Side-chain swaps in a nanobody against an Afipia response regulator domain

The target is a response regulatory domain-containing protein from Afipia, and the sequence used here may be just one domain of it.

Target sequence: MGHALKQTVLVVEDDQLQRELVSLIFEESDLNVIQCRSAEAAAAVLEQTGGDLMLMFTNADLHGEMSGIELAWIAMERFPHIDVIVTSEQAIEDVPDNAMFMQKPWLPLEILRQAEISRQRHTVH

The site is a mostly helical surface formed by two stretches of the target, L17 to S29 and L107 to E116. The binder is a 115-residue nanobody (VHH), with the usual loops CDR1, CDR2 and CDR3 set on a framework.

Starting nanobody: QVQLQESGGGLVQPGGSLRLSCAASGSISSIRIVGWYRQPPGKQREWVATIVSRGGAVYADSVKGRFAISRDNAKNTVYLQMNDLKPEDTAVYYCNAELNGRDSWGQGTQVTVSS

Backbone model:
Amino acid sequence: MGHALKQTVLVVEDDQLQRELVSLIFEESDLNVIQCRSAEAAAAVLEQTGGDLMLMFTNADLHGEMSGIELAWIAMERFPHIDVIVTSEQAIEDVPDNAMFMQKPWLPLEILRQAEISRQRHTVH
Amino acid sequence: QVQLQESGGGLVQPGGSLRLSCAASGSISSIRIVGWYRQPPGKQREWVATIVSRGGAVYADSVKGRFAISRDNAKNTVYLQMNDLKPEDTAVYYCNAELNGRDSWGQGTQVTVSS
Repeated sequence: MGHALKQTVLVVEDDQLQRELVSLIFEESDLNVIQCRSAEAAAAVLEQTGGDLMLMFTNADLHGEMSGIELAWIAMERFPHIDVIVTSEQAIEDVPDNAMFMQKPWLPLEILRQAEISRQRHTVH
Repeated sequence: QVQLQESGGGLVQPGGSLRLSCAASGSISSIRIVGWYRQPPGKQREWVATIVSRGGAVYADSVKGRFAISRDNAKNTVYLQMNDLKPEDTAVYYCNAELNGRDSWGQGTQVTVSS
């Protein structure tokens, strides 16, 4: 009957290895993960389930018509409760002010830390 | 501060095998995330493999199918089994782990694959 509600994270990354690694780290923090390979797929997930998402972790440089930076702006504008992390190998200045930028290469601990901070912010009410 | 200790490095011929160990010092009940990294001569440190406490593992393409990461939960030790070693696997291998909210690095173990 009762089941502890897990928060859900959206991971947007076209590189399979990085997508799998980031997802494993979030799952280690006892979070549900939705994986997307494109910003367009992620935008559809936001539209359907954005109210229930805790955090979106997106690569800035996604293949397709929409960039991860554009996706980050959409998430911040339409779903301001979602914590947003944008990651790239290159330094990027066009990241939304309320989003966190995490430059590659990162360590798993850095992602784990952000997952724990975000979970704490979302566990009150 | 908790210390990590790598062991198992050495000199091996191409096609050979080695098993590396990464052990945490004794007051920690579990290691949540362990990554293996390597630094080839004259190059930047690169990621090799990661294992989480729930058993999932991810490998870099350059080692997939040849290396296997595993853990012994009772000993808080993570292993890297390296098979079919190649000269390009020559590097100092480091483990990195999250321990009690802090990341830690070992001092490294040298692996040399000599043709």

Residues are numbered sequentially along each chain, without an antibody numbering scheme. All structures here are generated by a model, and every effect on binding is predicted from those structures, not measured. Each mutant is made from the best design so far and compared with it. At first that is the starting nanobody, which the model cannot place on the target with confidence.

1. I33P, in CDR1, lowers predicted affinity. Proline removes a backbone NH and restricts the shape of the loop, either of which could be costly. Neither version has a reliable placement on the target, however, so no particular contact can be blamed. I33 stays.

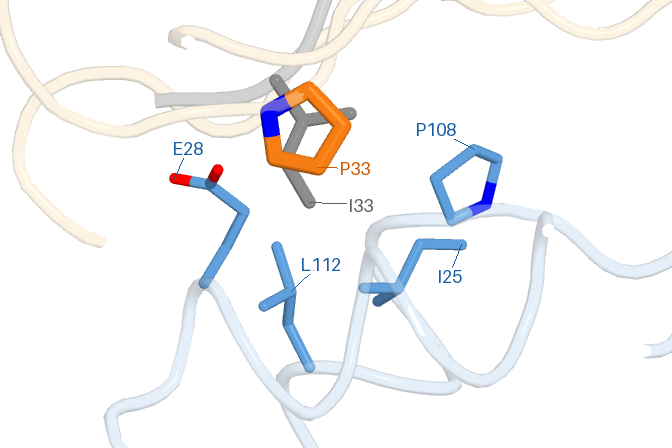
The I33P swap beside target I25, E28, P108 and L112, with the old side chain in gray, the new one in orange and target residues in blue. These views use one predicted model apiece and draw its polar contacts as dashes; the text follows the consensus of the predictions, so the two can differ.

2. With V52Y in CDR2, the modelled interaction gets weaker. A compact, branched side chain gives way to a large aromatic ring that may be harder to accommodate. The binding geometry is uncertain before and after, so this is only a guess from the chemistry. V52 is retained.

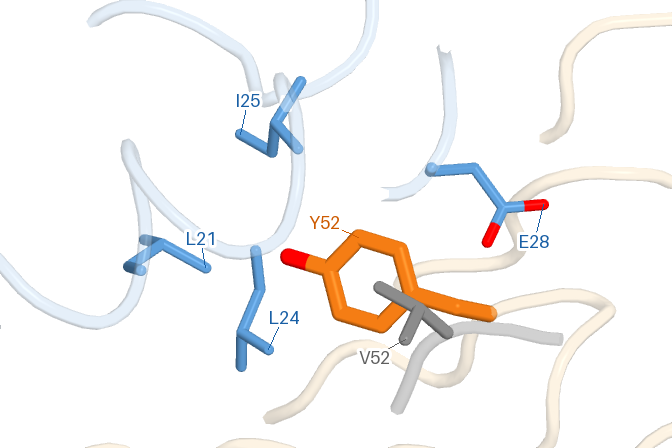
The V52Y swap with target L21, L24, I25 and E28.

3. R54D, also in CDR2, is disfavored by the calculation. The swap turns a long, positive side chain into a short, negative one, which might be unwelcome near a site with several glutamates. There is no trustworthy pose to check that idea against, and the swap is dropped.

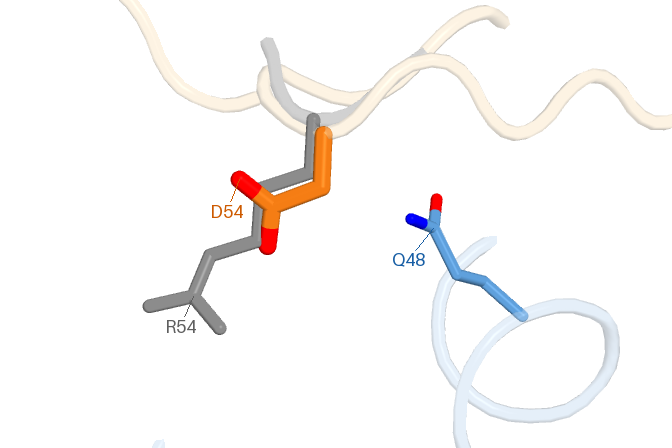
The R54D swap with target Q48, the old binder overlaid on the new pose.

4. I33V in CDR1 and V58L in CDR2 together are predicted to destabilize the complex. Both are conservative, one removing a carbon from a hydrophobic side chain and the other adding one. The mutant still has no settled position on the target, and the two effects cannot be separated. Neither swap is kept.

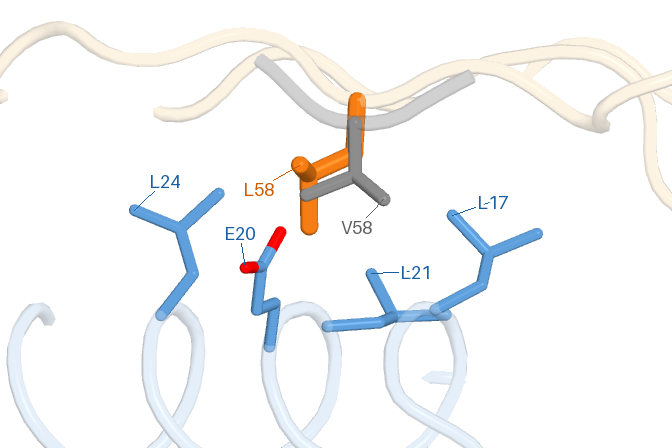
The V58L swap with target L17, E20, L21 and L24.

5. R102K, in CDR3, leaves predicted affinity about the same. The arginine has no dependable contacts to compare, and the lysine only grazes target R113. Both side chains are long and positive, so little changes chemically. The starting nanobody remains the best design so far.

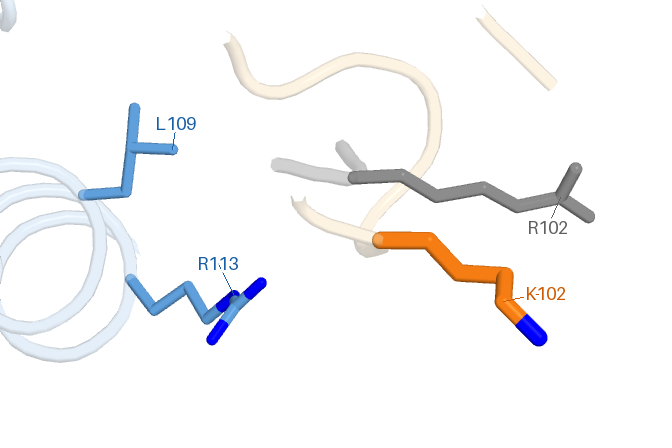
The R102K swap with target L109 and R113.

6. Pairing I33Y in CDR1 with V58F in CDR2 weakens the modelled interaction. Two aliphatic side chains become aromatic, but the added hydrophobic surface does not lead to a convincing pose. Either ring or both could be responsible, and the pair is discarded.

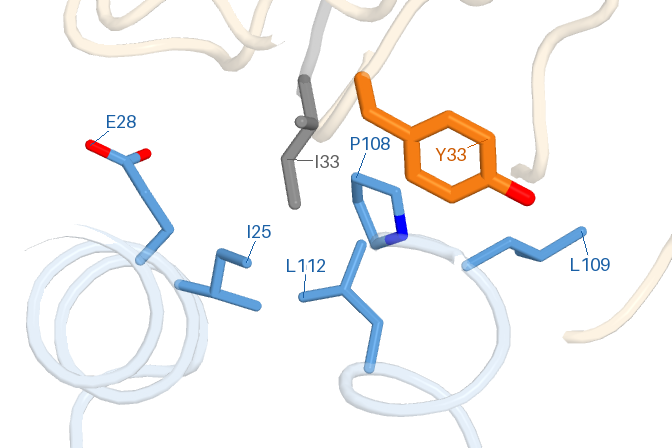
The I33Y swap with target I25, E28, P108, L109 and L112.

7. For R32H in CDR1 combined with S53T in CDR2, predicted affinity is lower. Histidine is shorter than arginine and mostly uncharged, while threonine keeps the serine hydroxyl and adds a methyl group. With the placement still unresolved, no contacts explain the result. R32 and S53 stay.

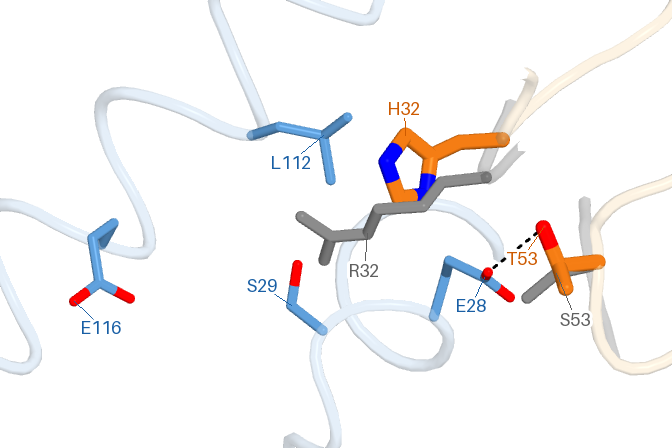
The R32H and S53T swaps with target E28, S29, L112 and E116.

8. T50A, at the start of CDR2, is predicted to destabilize the complex. Alanine lacks both the hydroxyl and the branch of threonine, so it offers less surface for packing. Whether that is the cause is unclear, because neither version docks convincingly. T50 is retained.

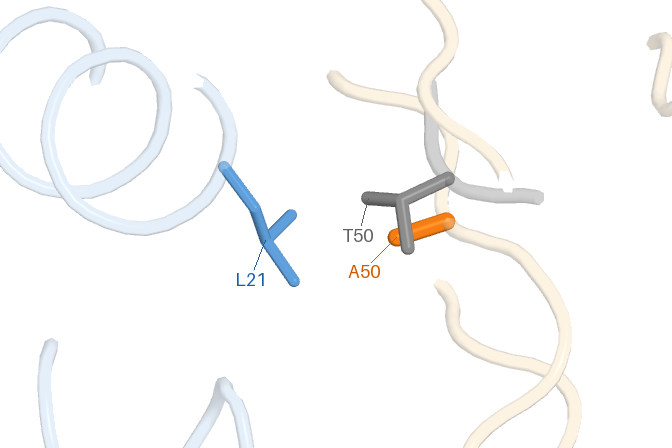
The T50A swap with target L21.

9. The calculation disfavors V58M, in CDR2. Methionine is hydrophobic like valine but longer and more flexible, and the pose remains uncertain. Leucine, phenylalanine and methionine have now all appeared here in mutants with lower predicted affinity, though only methionine is tested alone. V58 stays.

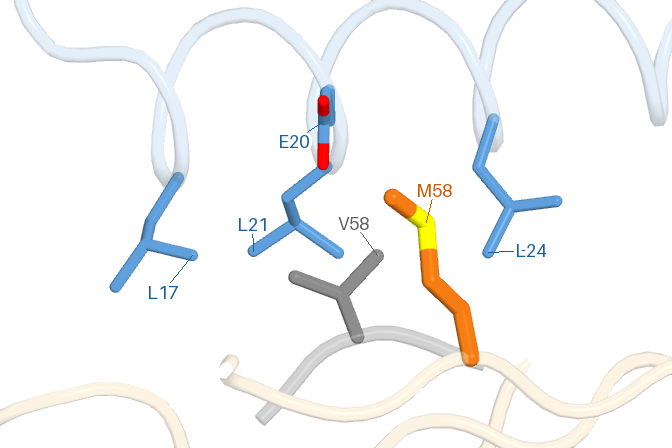
The V58M swap with target L17, E20, L21 and L24.

10. With E98T and G101L, both in CDR3, the modelled interaction gets much stronger. The nanobody now has a well-defined position on the target. T98 packs against target L109 and L112. L101 lies against target L112, R113 and E116, and its backbone forms a hydrogen bond with R113. A plausible reading is that threonine removes a charge from beside the leucines, while the new leucine supplies a hydrophobic surface that glycine lacks. This mutant cannot divide the credit between them, and both swaps are carried forward.

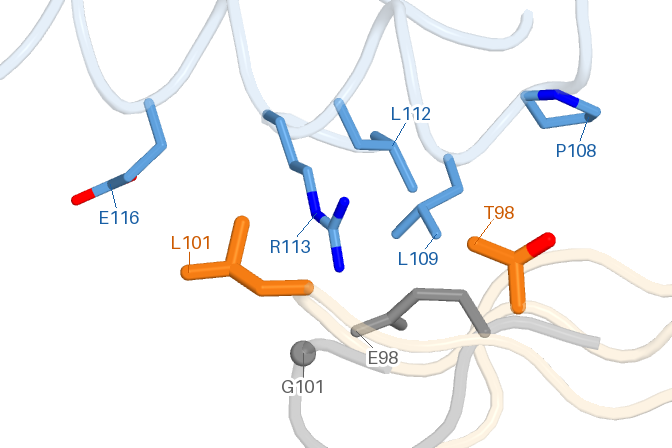
The G101L and E98T swaps with target P108, L109, L112, R113 and E116.

11. R54S, in CDR2, raises predicted affinity. The arginine forms a salt bridge with target D30 and a backbone hydrogen bond to target E28, but it also sits close to the positive charge of target K6. Serine gives all this up and only brushes E28. Relief of the repulsion, or of the cost of holding a long side chain still, may outweigh the lost bonds. Aspartate also removed the arginine in mutant 3 and was disfavored, but it added a negative charge in a design without a defined pose. S54 joins the best design so far.

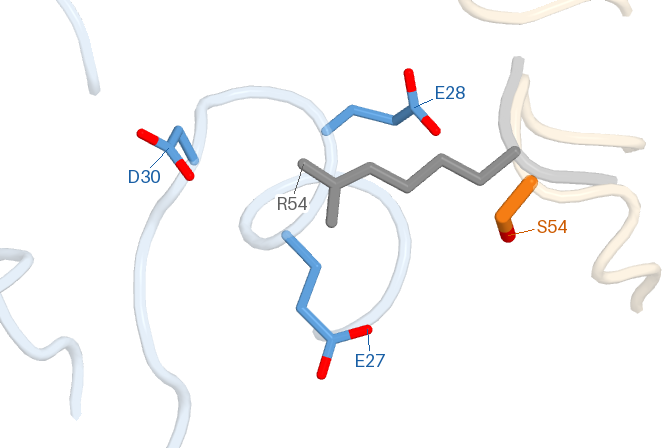
The R54S swap with target E27, E28 and D30.

12. N100G, in CDR3, is predicted to stabilize the complex. Neither asparagine nor glycine makes a persistent contact with the target, so the effect appears indirect. Elsewhere, binder R32 begins to pack against target L112. Glycine allows backbone angles that are difficult for other residues and may let the neighboring loops settle more closely, though the contacts do not establish this. G100 is carried forward.

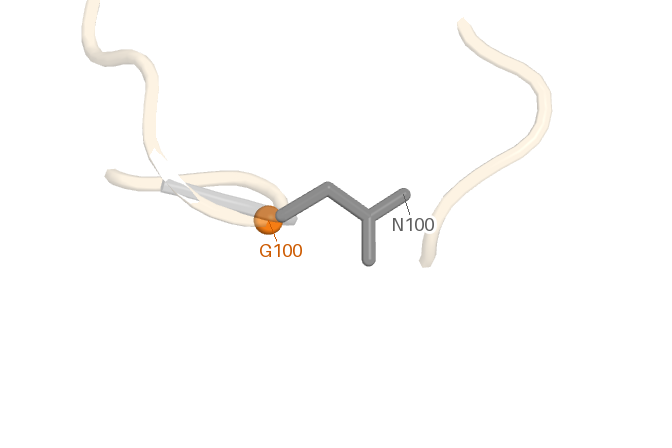
The N100G swap, with no target residue near enough to be drawn.

13. T98E restores the original CDR3 glutamate, and predicted affinity is much lower. Threonine packs against target L109 and L112, whereas with glutamate the model can no longer place the nanobody reliably. Burying a carboxylate against leucines would strip it of water and offer no partner in return, which is the likely problem. Because L101 is still present, this reversal shows that position 98 matters in its own right. T98 stays.

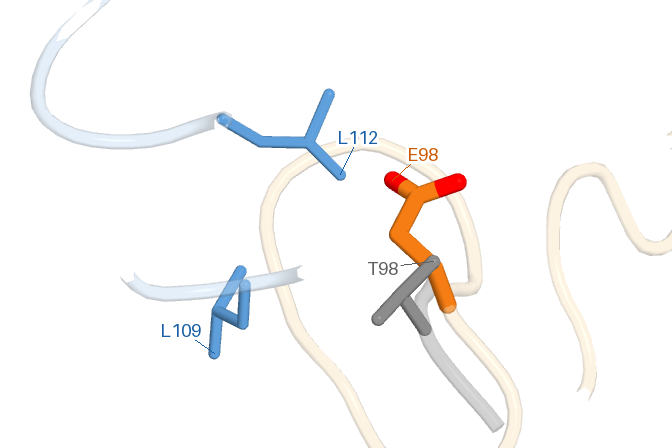
The T98E swap with target L109 and L112.

14. L101Y, in CDR3, makes the modelled interaction weaker. Tyrosine keeps the backbone hydrogen bond to target R113 and the packing against E116, but loses the leucine's packing against L112 and R113. The flat ring apparently fits this spot less well than a branched aliphatic side chain. The surviving hydrogen bond uses the binder's main chain, so it says little about side-chain fit. L101 is retained.

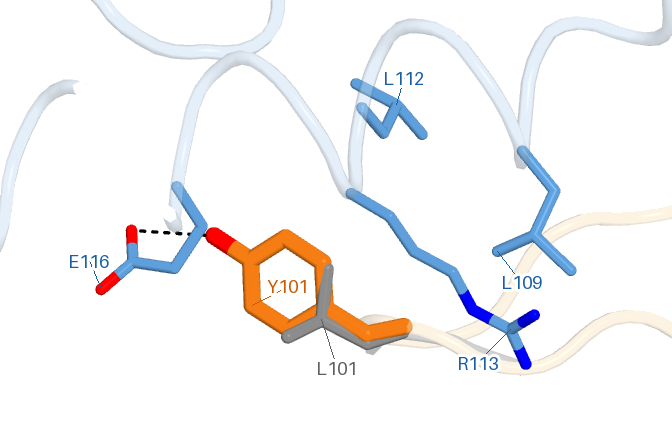
The L101Y swap with target L109, L112, R113 and E116.

15. S54Y, in CDR2, leaves the modelled interaction essentially unchanged. Where serine just reaches target E28, tyrosine packs against target E27 and forms a hydrogen bond with it. These contacts bring no net predicted gain, perhaps because the glutamate is already well served by water. The position seems to accept small and large neutral side chains alike, and S54 stays.

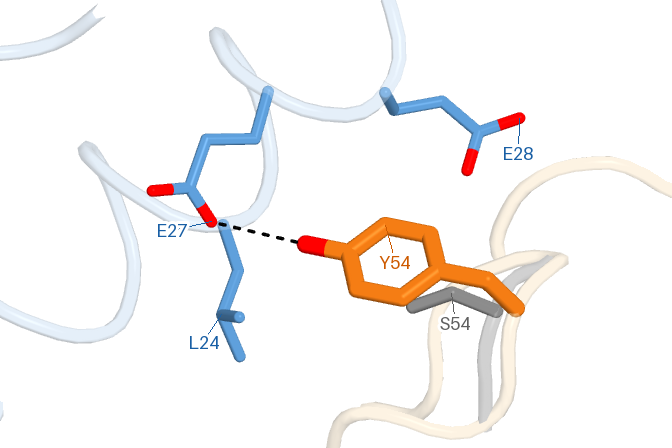
The S54Y swap with target L24, E27 and E28.

16. I33Y, now tested alone in CDR1, is strongly disfavored by the calculation. Isoleucine packs against target I25, E28, P108 and L112, bridging both stretches of the site. Tyrosine keeps I25 and P108 and forms a hydrogen bond to E28, but no longer packs against E28 or L112. The disturbance spreads: binder S53 loses its hydrogen bonds to E28, binder V58 leaves target E20, and binder D61 comes close to the like charge of target D15. The ring is probably too large and shifts the whole nanobody. Together with the earlier proline and valine mutants, this suggests a need for isoleucine's particular shape, and I33 stays.

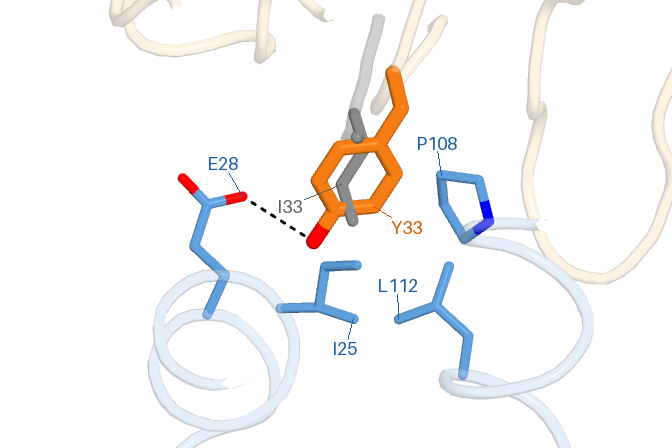
The I33Y swap with target I25, E28, P108 and L112.

17. With S53R in CDR2, predicted affinity hardly moves. Serine forms hydrogen bonds to target E28 through both its backbone and its side chain. Arginine replaces these with packing and a salt bridge to the same glutamate. One way of engaging E28 seems to be traded for another of similar value, so S53 is retained.

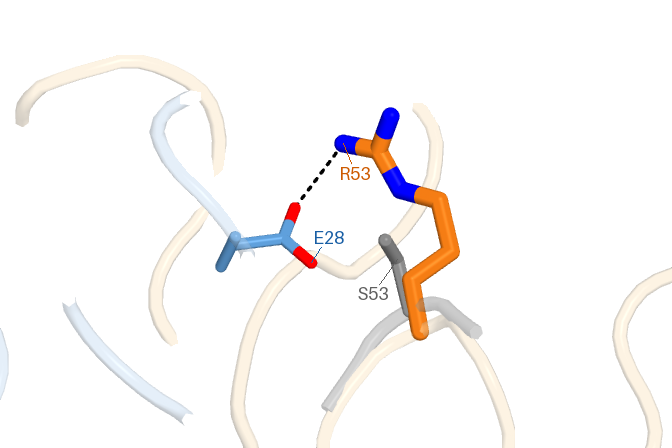
The S53R swap with target E28.

18. T98L, in CDR3, is predicted to destabilize the complex greatly. Leucine packs against target L109 and L112 just as threonine does, but binder L101 loses its packing against L112 and binder V58 loses its contact with target E20. The larger side chain may act as a wedge that displaces other parts of the interface. Since glutamate is also longer than threonine, size could contribute at this position in both mutants. T98 stays.

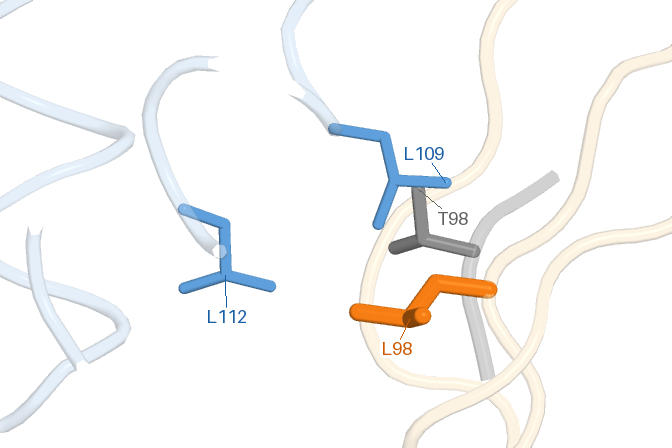
The T98L swap with target L109 and L112.

19. G56K and Y59M, both in CDR2, together give higher predicted affinity. Glycine has only a glancing contact with target L24, whereas lysine packs against it, presumably through the hydrocarbon part of its side chain. Methionine at 59 skims target L17, much as tyrosine does. Elsewhere, binder R32 loses its salt bridge with target E28. The added packing on L24 is a reasonable explanation for the gain, but neither swap is tested alone. Both are carried forward.

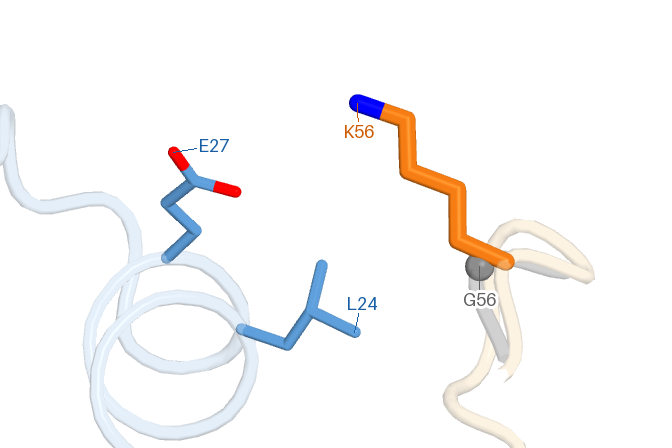
The G56K swap with target L24 and E27.

Mutant 19 is the best design overall. It carries R54S, G56K, Y59M, E98T, N100G and G101L. Its predicted affinity is much higher than that of the starting nanobody, and its interface is modelled with confidence.

Final nanobody: QVQLQESGGGLVQPGGSLRLSCAASGSISSIRIVGWYRQPPGKQREWVATIVSSGKAVMADSVKGRFAISRDNAKNTVYLQMNDLKPEDTAVYYCNATLGLRDSWGQGTQVTVSS

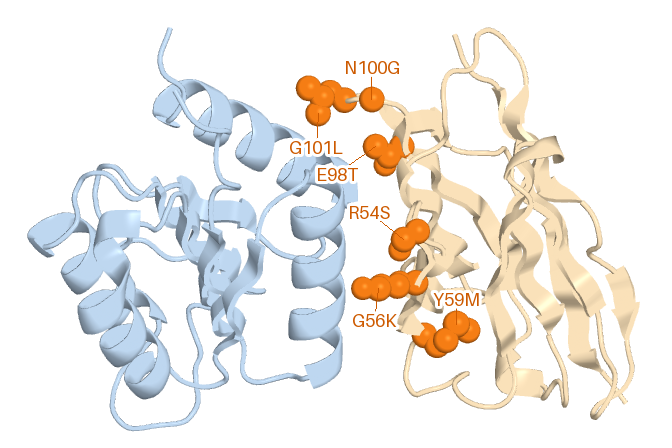
The whole final complex, with the target in pale blue, the binder in pale orange and the side chains that differ from the start as orange spheres.

Against this target, the predictions favor a binder that covers a leucine-rich surface with closely fitting side chains. Target L112 is the hub, contacted by binder R32, I33, T98 and L101. The clearest preferences are for isoleucine at 33, a small uncharged residue such as threonine at 98, and leucine over tyrosine at 101, where the backbone also bonds to target R113. Glycine is favored at 100, although it makes no lasting contact.

Around this center, binder W47 and T50 cover target L21, with W47 also reaching L17. Binder V52, K56 and V58 cover target L24, and V58 meets L17 as well. The framework residues Y37 and W105 pack against target L107, and binder D103 rests on L109. Several of these positions are never varied, so their best side chains are unknown. The main polar anchor is target E28, whose backbone accepts a hydrogen bond from binder R32 and which is engaged about equally well by serine or arginine at 53. At 54, the calculation favors a neutral residue.

The predictions argue against glutamate or leucine at 98, tyrosine at 33 or 101, and arginine at 54 near target K6. With less certainty, because the poses are unresolved, they also disfavor proline at 33, a smaller residue at 50 and larger ones at 52 and 58. Extra bulk or a new polar bond is not favored for its own sake, least of all when it disturbs the packing on target L112.